A nanobody against a Bacteroidota stress responsive protein

The target was a stress responsive protein from Bacteroidota: MVKHVVMWRFKDEANGNTKSENIKKTIEILQSLKGKIETLSSLETGENFNPSEAAFDLVLITTHPDKEGLDAYQTHPDHKEAGAFIGSVVSERVVTDFEF

The starting nanobody, numbered sequentially along its chain, was: QVQLAESGGGLVQAGGSLRLSCAASGRTDNLNPNGWFRQAPGKERDFVAGIVWFVGYTYYADSVKGRFTITRDNYKNTLYLQMDSLKPEDTAVYYCKGVDWNEDSGGSATVWGQGTLVTVSS

All structures and effects on binding described here were computational predictions, not measurements.

The first mutant, F54L/Y57H/Y59R, changed three aromatic residues in the binder's CDR2. F54 had packed against the target's helical residues I29, L33, D78 and E81, with a backbone hydrogen bond to E81. Y57 had grazed target I29, and Y59 had rested on target N15 and F85. The substitutions greatly reduced predicted affinity, and the starting sequence remained the working design. No reliable binding mode emerged. Aromatic surface may have mattered here, but the loss could not be assigned to any one change.

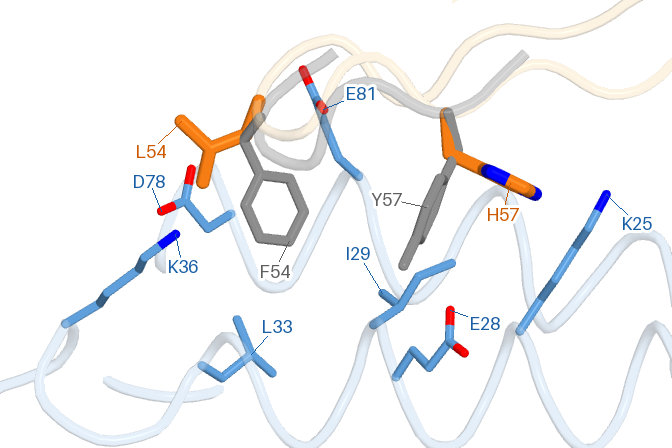
F54L and Y57H, overlaid on the earlier pose near target I29, L33, D78 and E81, with old side chains gray, new ones orange and target residues blue. Here and below, any dashes link polar atoms that lie close in one sampled model; the text follows the consensus of the predictions, so the two can differ.

N32R/F54H/Y59L altered the same contact residues, F54 and Y59, along with N32 in CDR1, which had no steady partner on the target. This mutant was expected to bind far less avidly than the working design and was dropped. Its placement was also uncertain. Both triple mutants had replaced F54 and Y59, which cast suspicion on those positions without separating them.

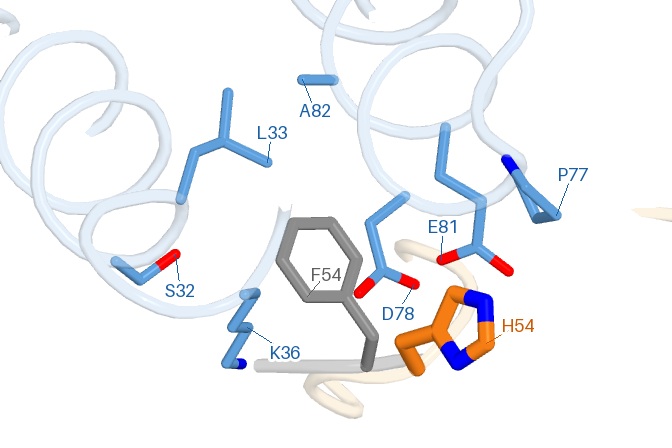
F54H, overlaid on the earlier pose near target L33, D78 and E81.

F54H was then examined alone, replacing only the ring that lay among target I29, L33, D78 and E81. The computed result was a clear loss in binding, and F54 was retained. The mutant could not be placed with confidence. Histidine is smaller and more polar than phenylalanine, and probably made a poorer partner for the target's isoleucine and leucine.

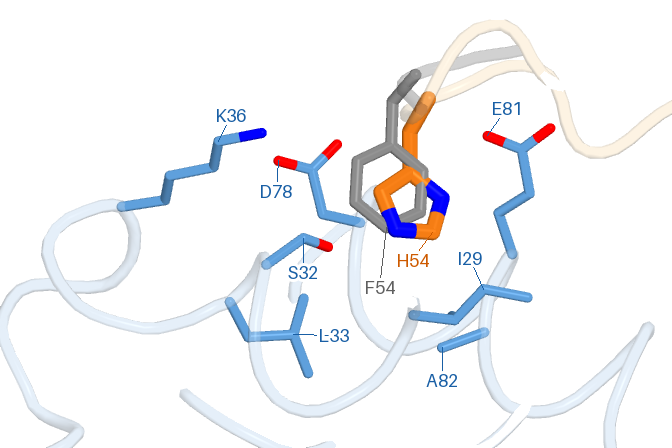
F54H beside target I29, L33, D78 and E81.

W53S changed the neighboring CDR2 residue, whose only contact had been a backbone hydrogen bond to target E81. Predicted affinity increased, and the mutant became the working design. S53 kept the backbone bond and added another hydrogen bond to E81. The bulky indole had apparently offered the interface little, whereas a small hydroxyl could help satisfy the glutamate.

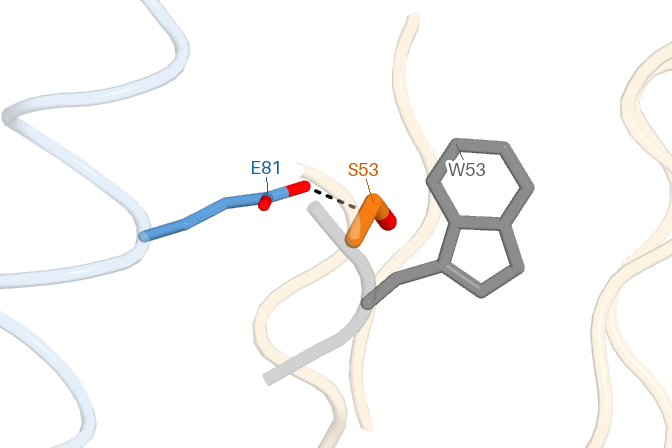
W53S beside target E81.

F54E introduced an acid where the phenylalanine now packed on target L33, K36, D78, E81 and A82. Modelled binding deteriorated sharply, and the change was rejected. No dependable pose was found. Although target K36 offered a positive charge nearby, the glutamate probably sacrificed nonpolar packing while bringing a negative charge close to D78 and E81.

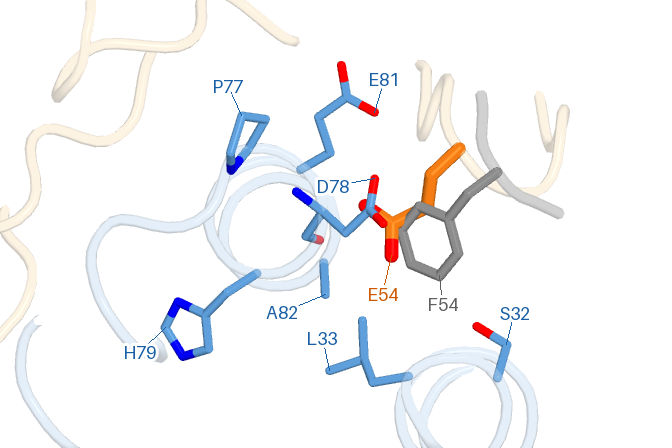
F54E near target L33, D78, E81 and A82.

Y57G removed a CDR2 side chain that, in the working design, lay against target K25 and F85. The substitution severely reduced predicted affinity and was discarded. The mutant had no well-defined position on the target. A tyrosine ring can cover both a lysine's aliphatic stem and another aromatic ring. Glycine could do neither, and may also have loosened the loop.

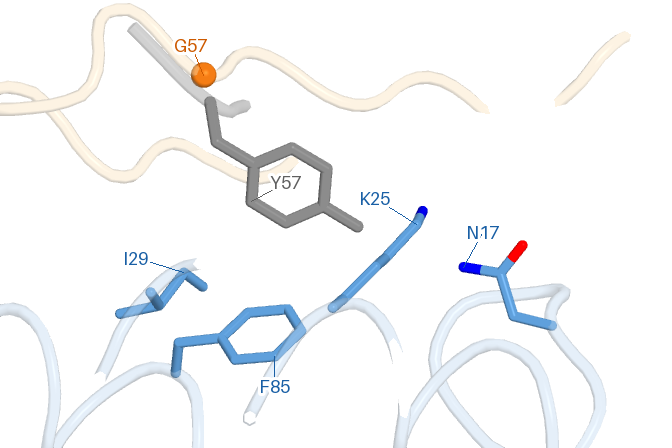
Y57G near target K25, I29 and F85.

V52N changed a CDR2 valine that packed on target I29, E81 and F85. The mutant was expected to bind much less avidly, so V52 stayed. Again the complex could not be modelled convincingly. Asparagine is close to valine in size, so polarity was the likelier cause: an amide between isoleucine and phenylalanine would shed water with little compensation.

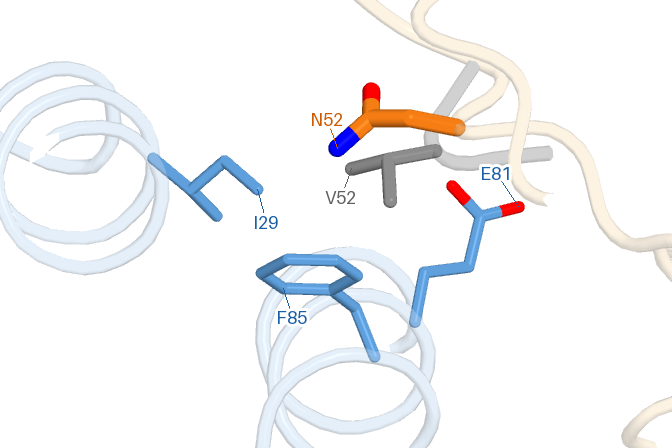
V52N, overlaid on the earlier pose beside target I29, E81 and F85.

G107Y added a large ring at a CDR3 position that had no lasting contact with the target. The computed result was approximate parity with the working design, which was kept. Y107 found no steady partner either, suggesting that the extra bulk was tolerated but unused.

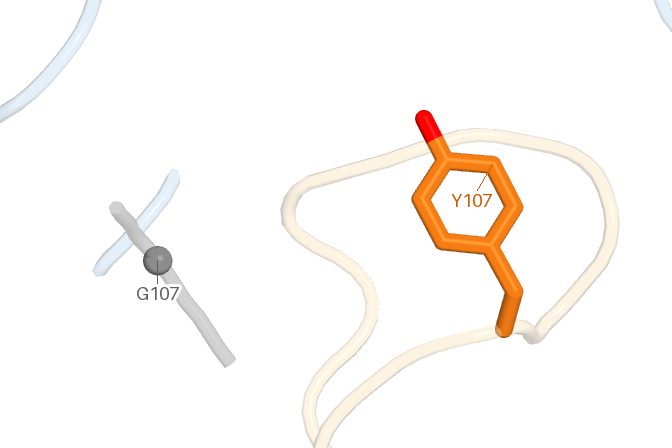
G107Y, with the earlier binder overlaid on the new pose and no target residue close enough to draw.

V99A/D104R/G107V made three changes in CDR3. V99 had only brushed target K80, while D104 and G107 had no consistent contacts. Predicted affinity increased, and all three changes joined W53S in the working design. A99 packed on target A84, V107 lightly touched R93 on a target strand, and R104 remained unengaged. Elsewhere, F54 lost its contact with target K36. The smaller residue at 99 may have let the loop settle against the helix, but none of the changes was tested alone, so the gain belonged to the set.

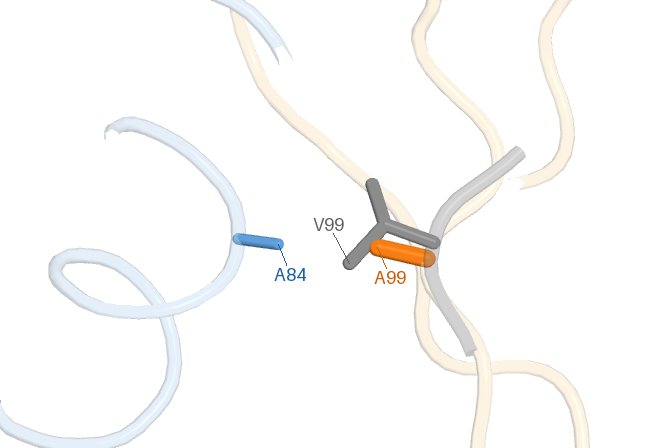
V99A beside target A84, with the earlier binder overlaid on the new pose.

N30D changed a CDR1 asparagine that was hydrogen bonded to target K80. Modelled binding remained comparable, and the change was not adopted. D30 formed a salt bridge with K80, while binder W101 lost its packing on target Q74. An exposed ion pair is often worth little more than the hydrogen bond it replaces, which may explain the even result.

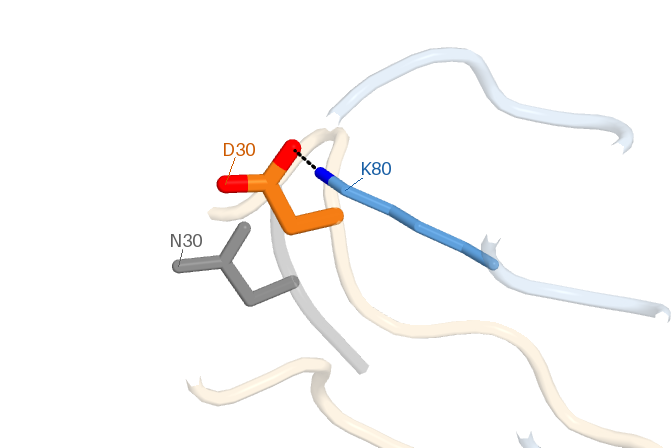
N30D beside target K80.

N32T changed another CDR1 residue, which by then made glancing contact with target K80 and E81. The substitution enhanced predicted affinity and was carried into the working design. T32 packed on target E81 and A84, although binder W101 lost contact with target H79. Threonine's compact, branched side chain and methyl group probably fitted this helical surface better than the amide had.

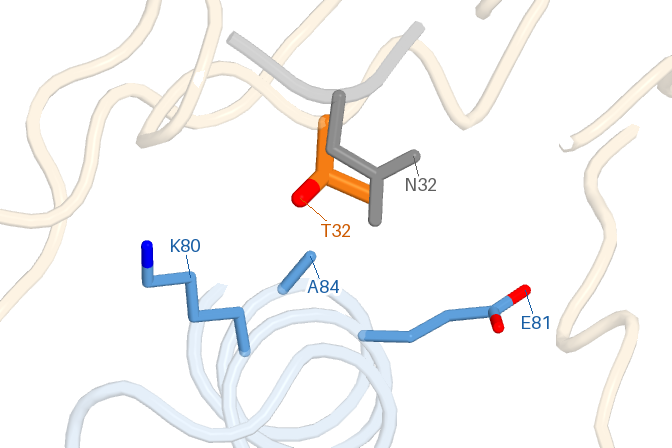
N32T beside target K80, E81 and A84.

E103D shortened a CDR3 side chain that had no steady contact with the target. The mutant was expected to bind less avidly than the working design, and E103 was kept. D103 also lacked a regular partner, and binder W101 regained its packing on target H79. These contacts did not explain the loss.

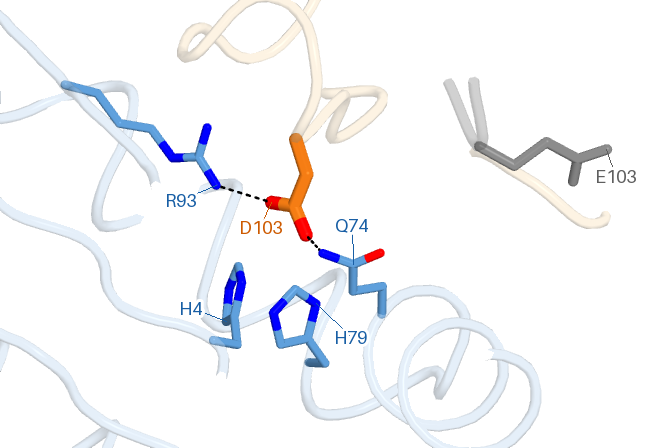
E103D near target H4, Q74, H79 and R93, with the earlier binder overlaid on the new pose.

S105T added a methyl group to a CDR3 serine that just reached target R93. The computed result was essentially unchanged binding, and the working design stood. T105 touched R93 just as lightly, so the methyl group appeared to find nothing useful to cover.

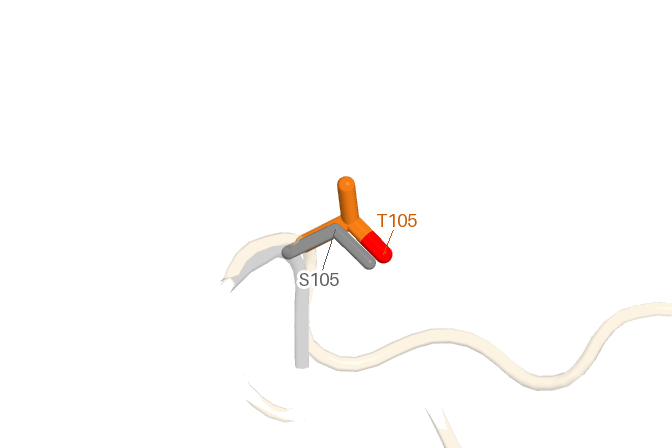
S105T, with no target residue close enough to draw.

G56S added a side chain at a CDR2 position with no stable target contact. Predicted affinity was maintained, and the change was set aside. S56 likewise stayed clear of the target. Even within this sensitive loop, a position without a partner could evidently accept a small polar group.

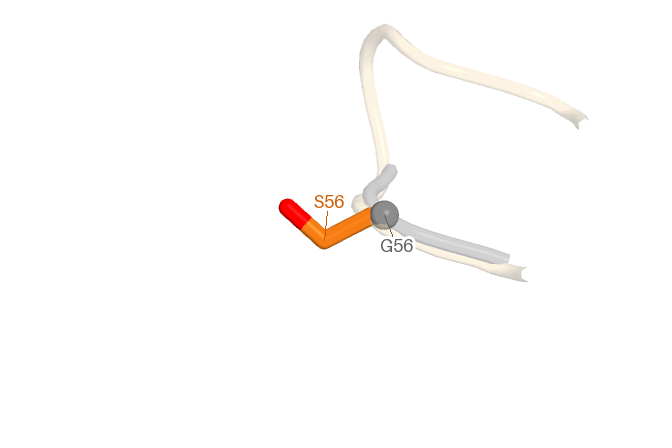
G56S, with no target residue near enough to be shown.

N30D/P33L/S108N combined a change to the binder's K80 partner, N30, with changes to P33 in CDR1 and S108 in CDR3, neither of which steadily touched the target. Modelled binding remained comparable, and none was carried forward. D30 again formed a salt bridge with K80, N108 hydrogen bonded to the backbone of target G83, and the binder's new L33 made no lasting contact. Meanwhile, binder D29 lost its backbone hydrogen bond to K80, W101 lost its packing on K80, and V107 lost its packing on target R93. The gains and losses plausibly cancelled.

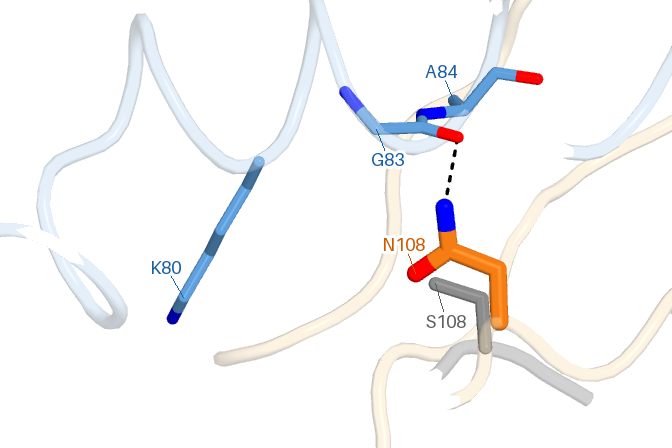
S108N near target K80, G83 and A84.

N30D/S108N/A109D again changed N30, with its hydrogen bond to target K80, and the unengaged S108, this time alongside A109, another CDR3 residue without a steady contact. The substitutions were roughly neutral for predicted affinity and were not retained. D30 merely packed on K80, N108 packed on target A84 and hydrogen bonded to its backbone, and D109 found no partner. Binder D100 gained a salt bridge with K80, and W101 reached target G83 and G87. However, binder D29 lost its bond to K80, T32 its packing on target E81, and A99 its packing on A84. The interface seemed to have been rearranged without net benefit.

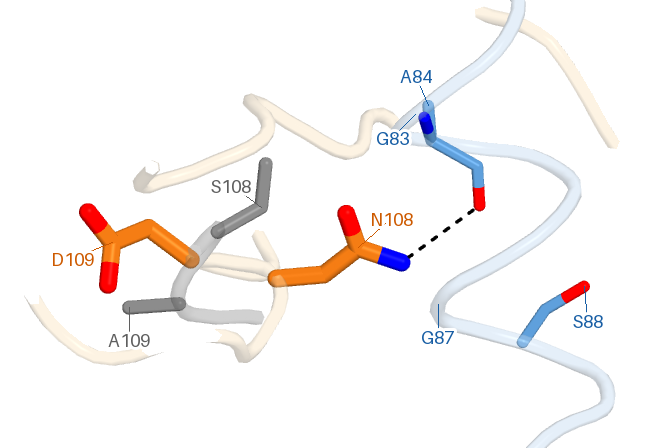
S108N and A109D near target G83, A84, G87 and S88.

F54H was revisited in the current working design, where F54 packed on target I29, L33, D78, E81 and A82 and kept its backbone hydrogen bond to E81. The mutant was expected to bind less avidly, and F54 was retained. This time a pose could be read. H54 preserved the backbone bond and the packing on D78 and E81, and added a hydrogen bond to E81, but lost I29, L33 and A82. Elsewhere, binder W101 gained contact with target H79, and E103 with target T75. The added contacts apparently could not repay the lost hydrophobic packing, consistent with the earlier histidine and glutamate results.

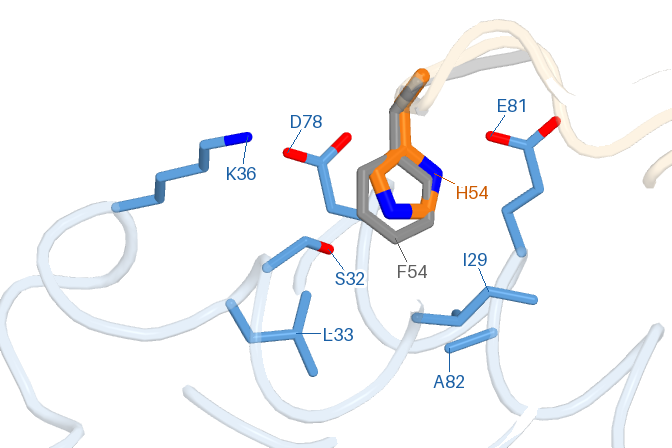
F54H in the later working design, near target I29, L33, D78, E81 and A82.

The best design overall was N32T/W53S/V99A/D104R/G107V. It had a confidently modelled interface and was predicted to bind far better than the starting nanobody. Its sequence was: QVQLAESGGGLVQAGGSLRLSCAASGRTDNLTPNGWFRQAPGKERDFVAGIVSFVGYTYYADSVKGRFTITRDNYKNTLYLQMDSLKPEDTAVYYCKGADWNERSGVSATVWGQGTLVTVSS

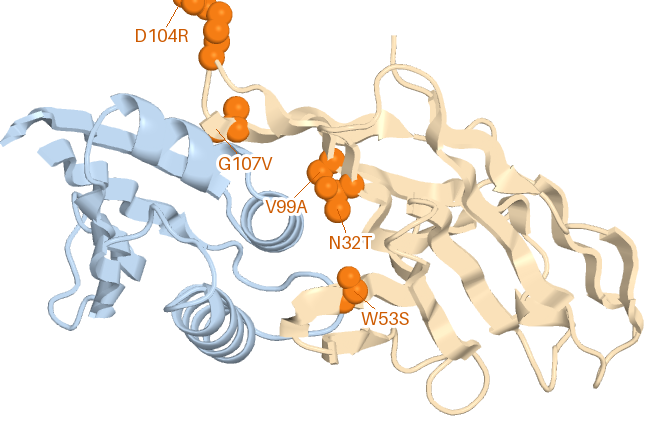
The whole final complex, with the target pale blue, the binder pale orange and the side chains that differ from the start as orange spheres.

Taken together, the predictions favored a nonpolar and aromatic CDR2 face against the target's helices. They called for phenylalanine at binder position 54 against target I29, L33 and A82, valine at 52 between I29 and F85, and tyrosine at 57 over K25 and F85. Binder Y59 also covered target F85 and shared the loop residue N15 with framework F47, though neither binder residue was changed alone. Target E81 was the polar anchor, engaged by the backbones of binder S53 and F54, the S53 hydroxyl and a salt bridge from framework R72.

Around this core, the predictions favored compact side chains: serine at binder position 53, threonine at 32 against target E81 and A84, and, as part of a joint change, alanine at 99 against A84. Binder D29, N30 and N34 supplied hydrogen bonds to target K80 and A84, W101 covered target Q74, T75 and K80, and binder G106 and V107 reached target R93. The changes to avoid were polar replacements at binder positions 52 and 54, removal of the ring at 57 and, for reasons that remained unclear, shortening of E103. Extra peripheral salt bridges or hydrogen bonds brought no predicted gain in the mutants where they came at the expense of existing contacts.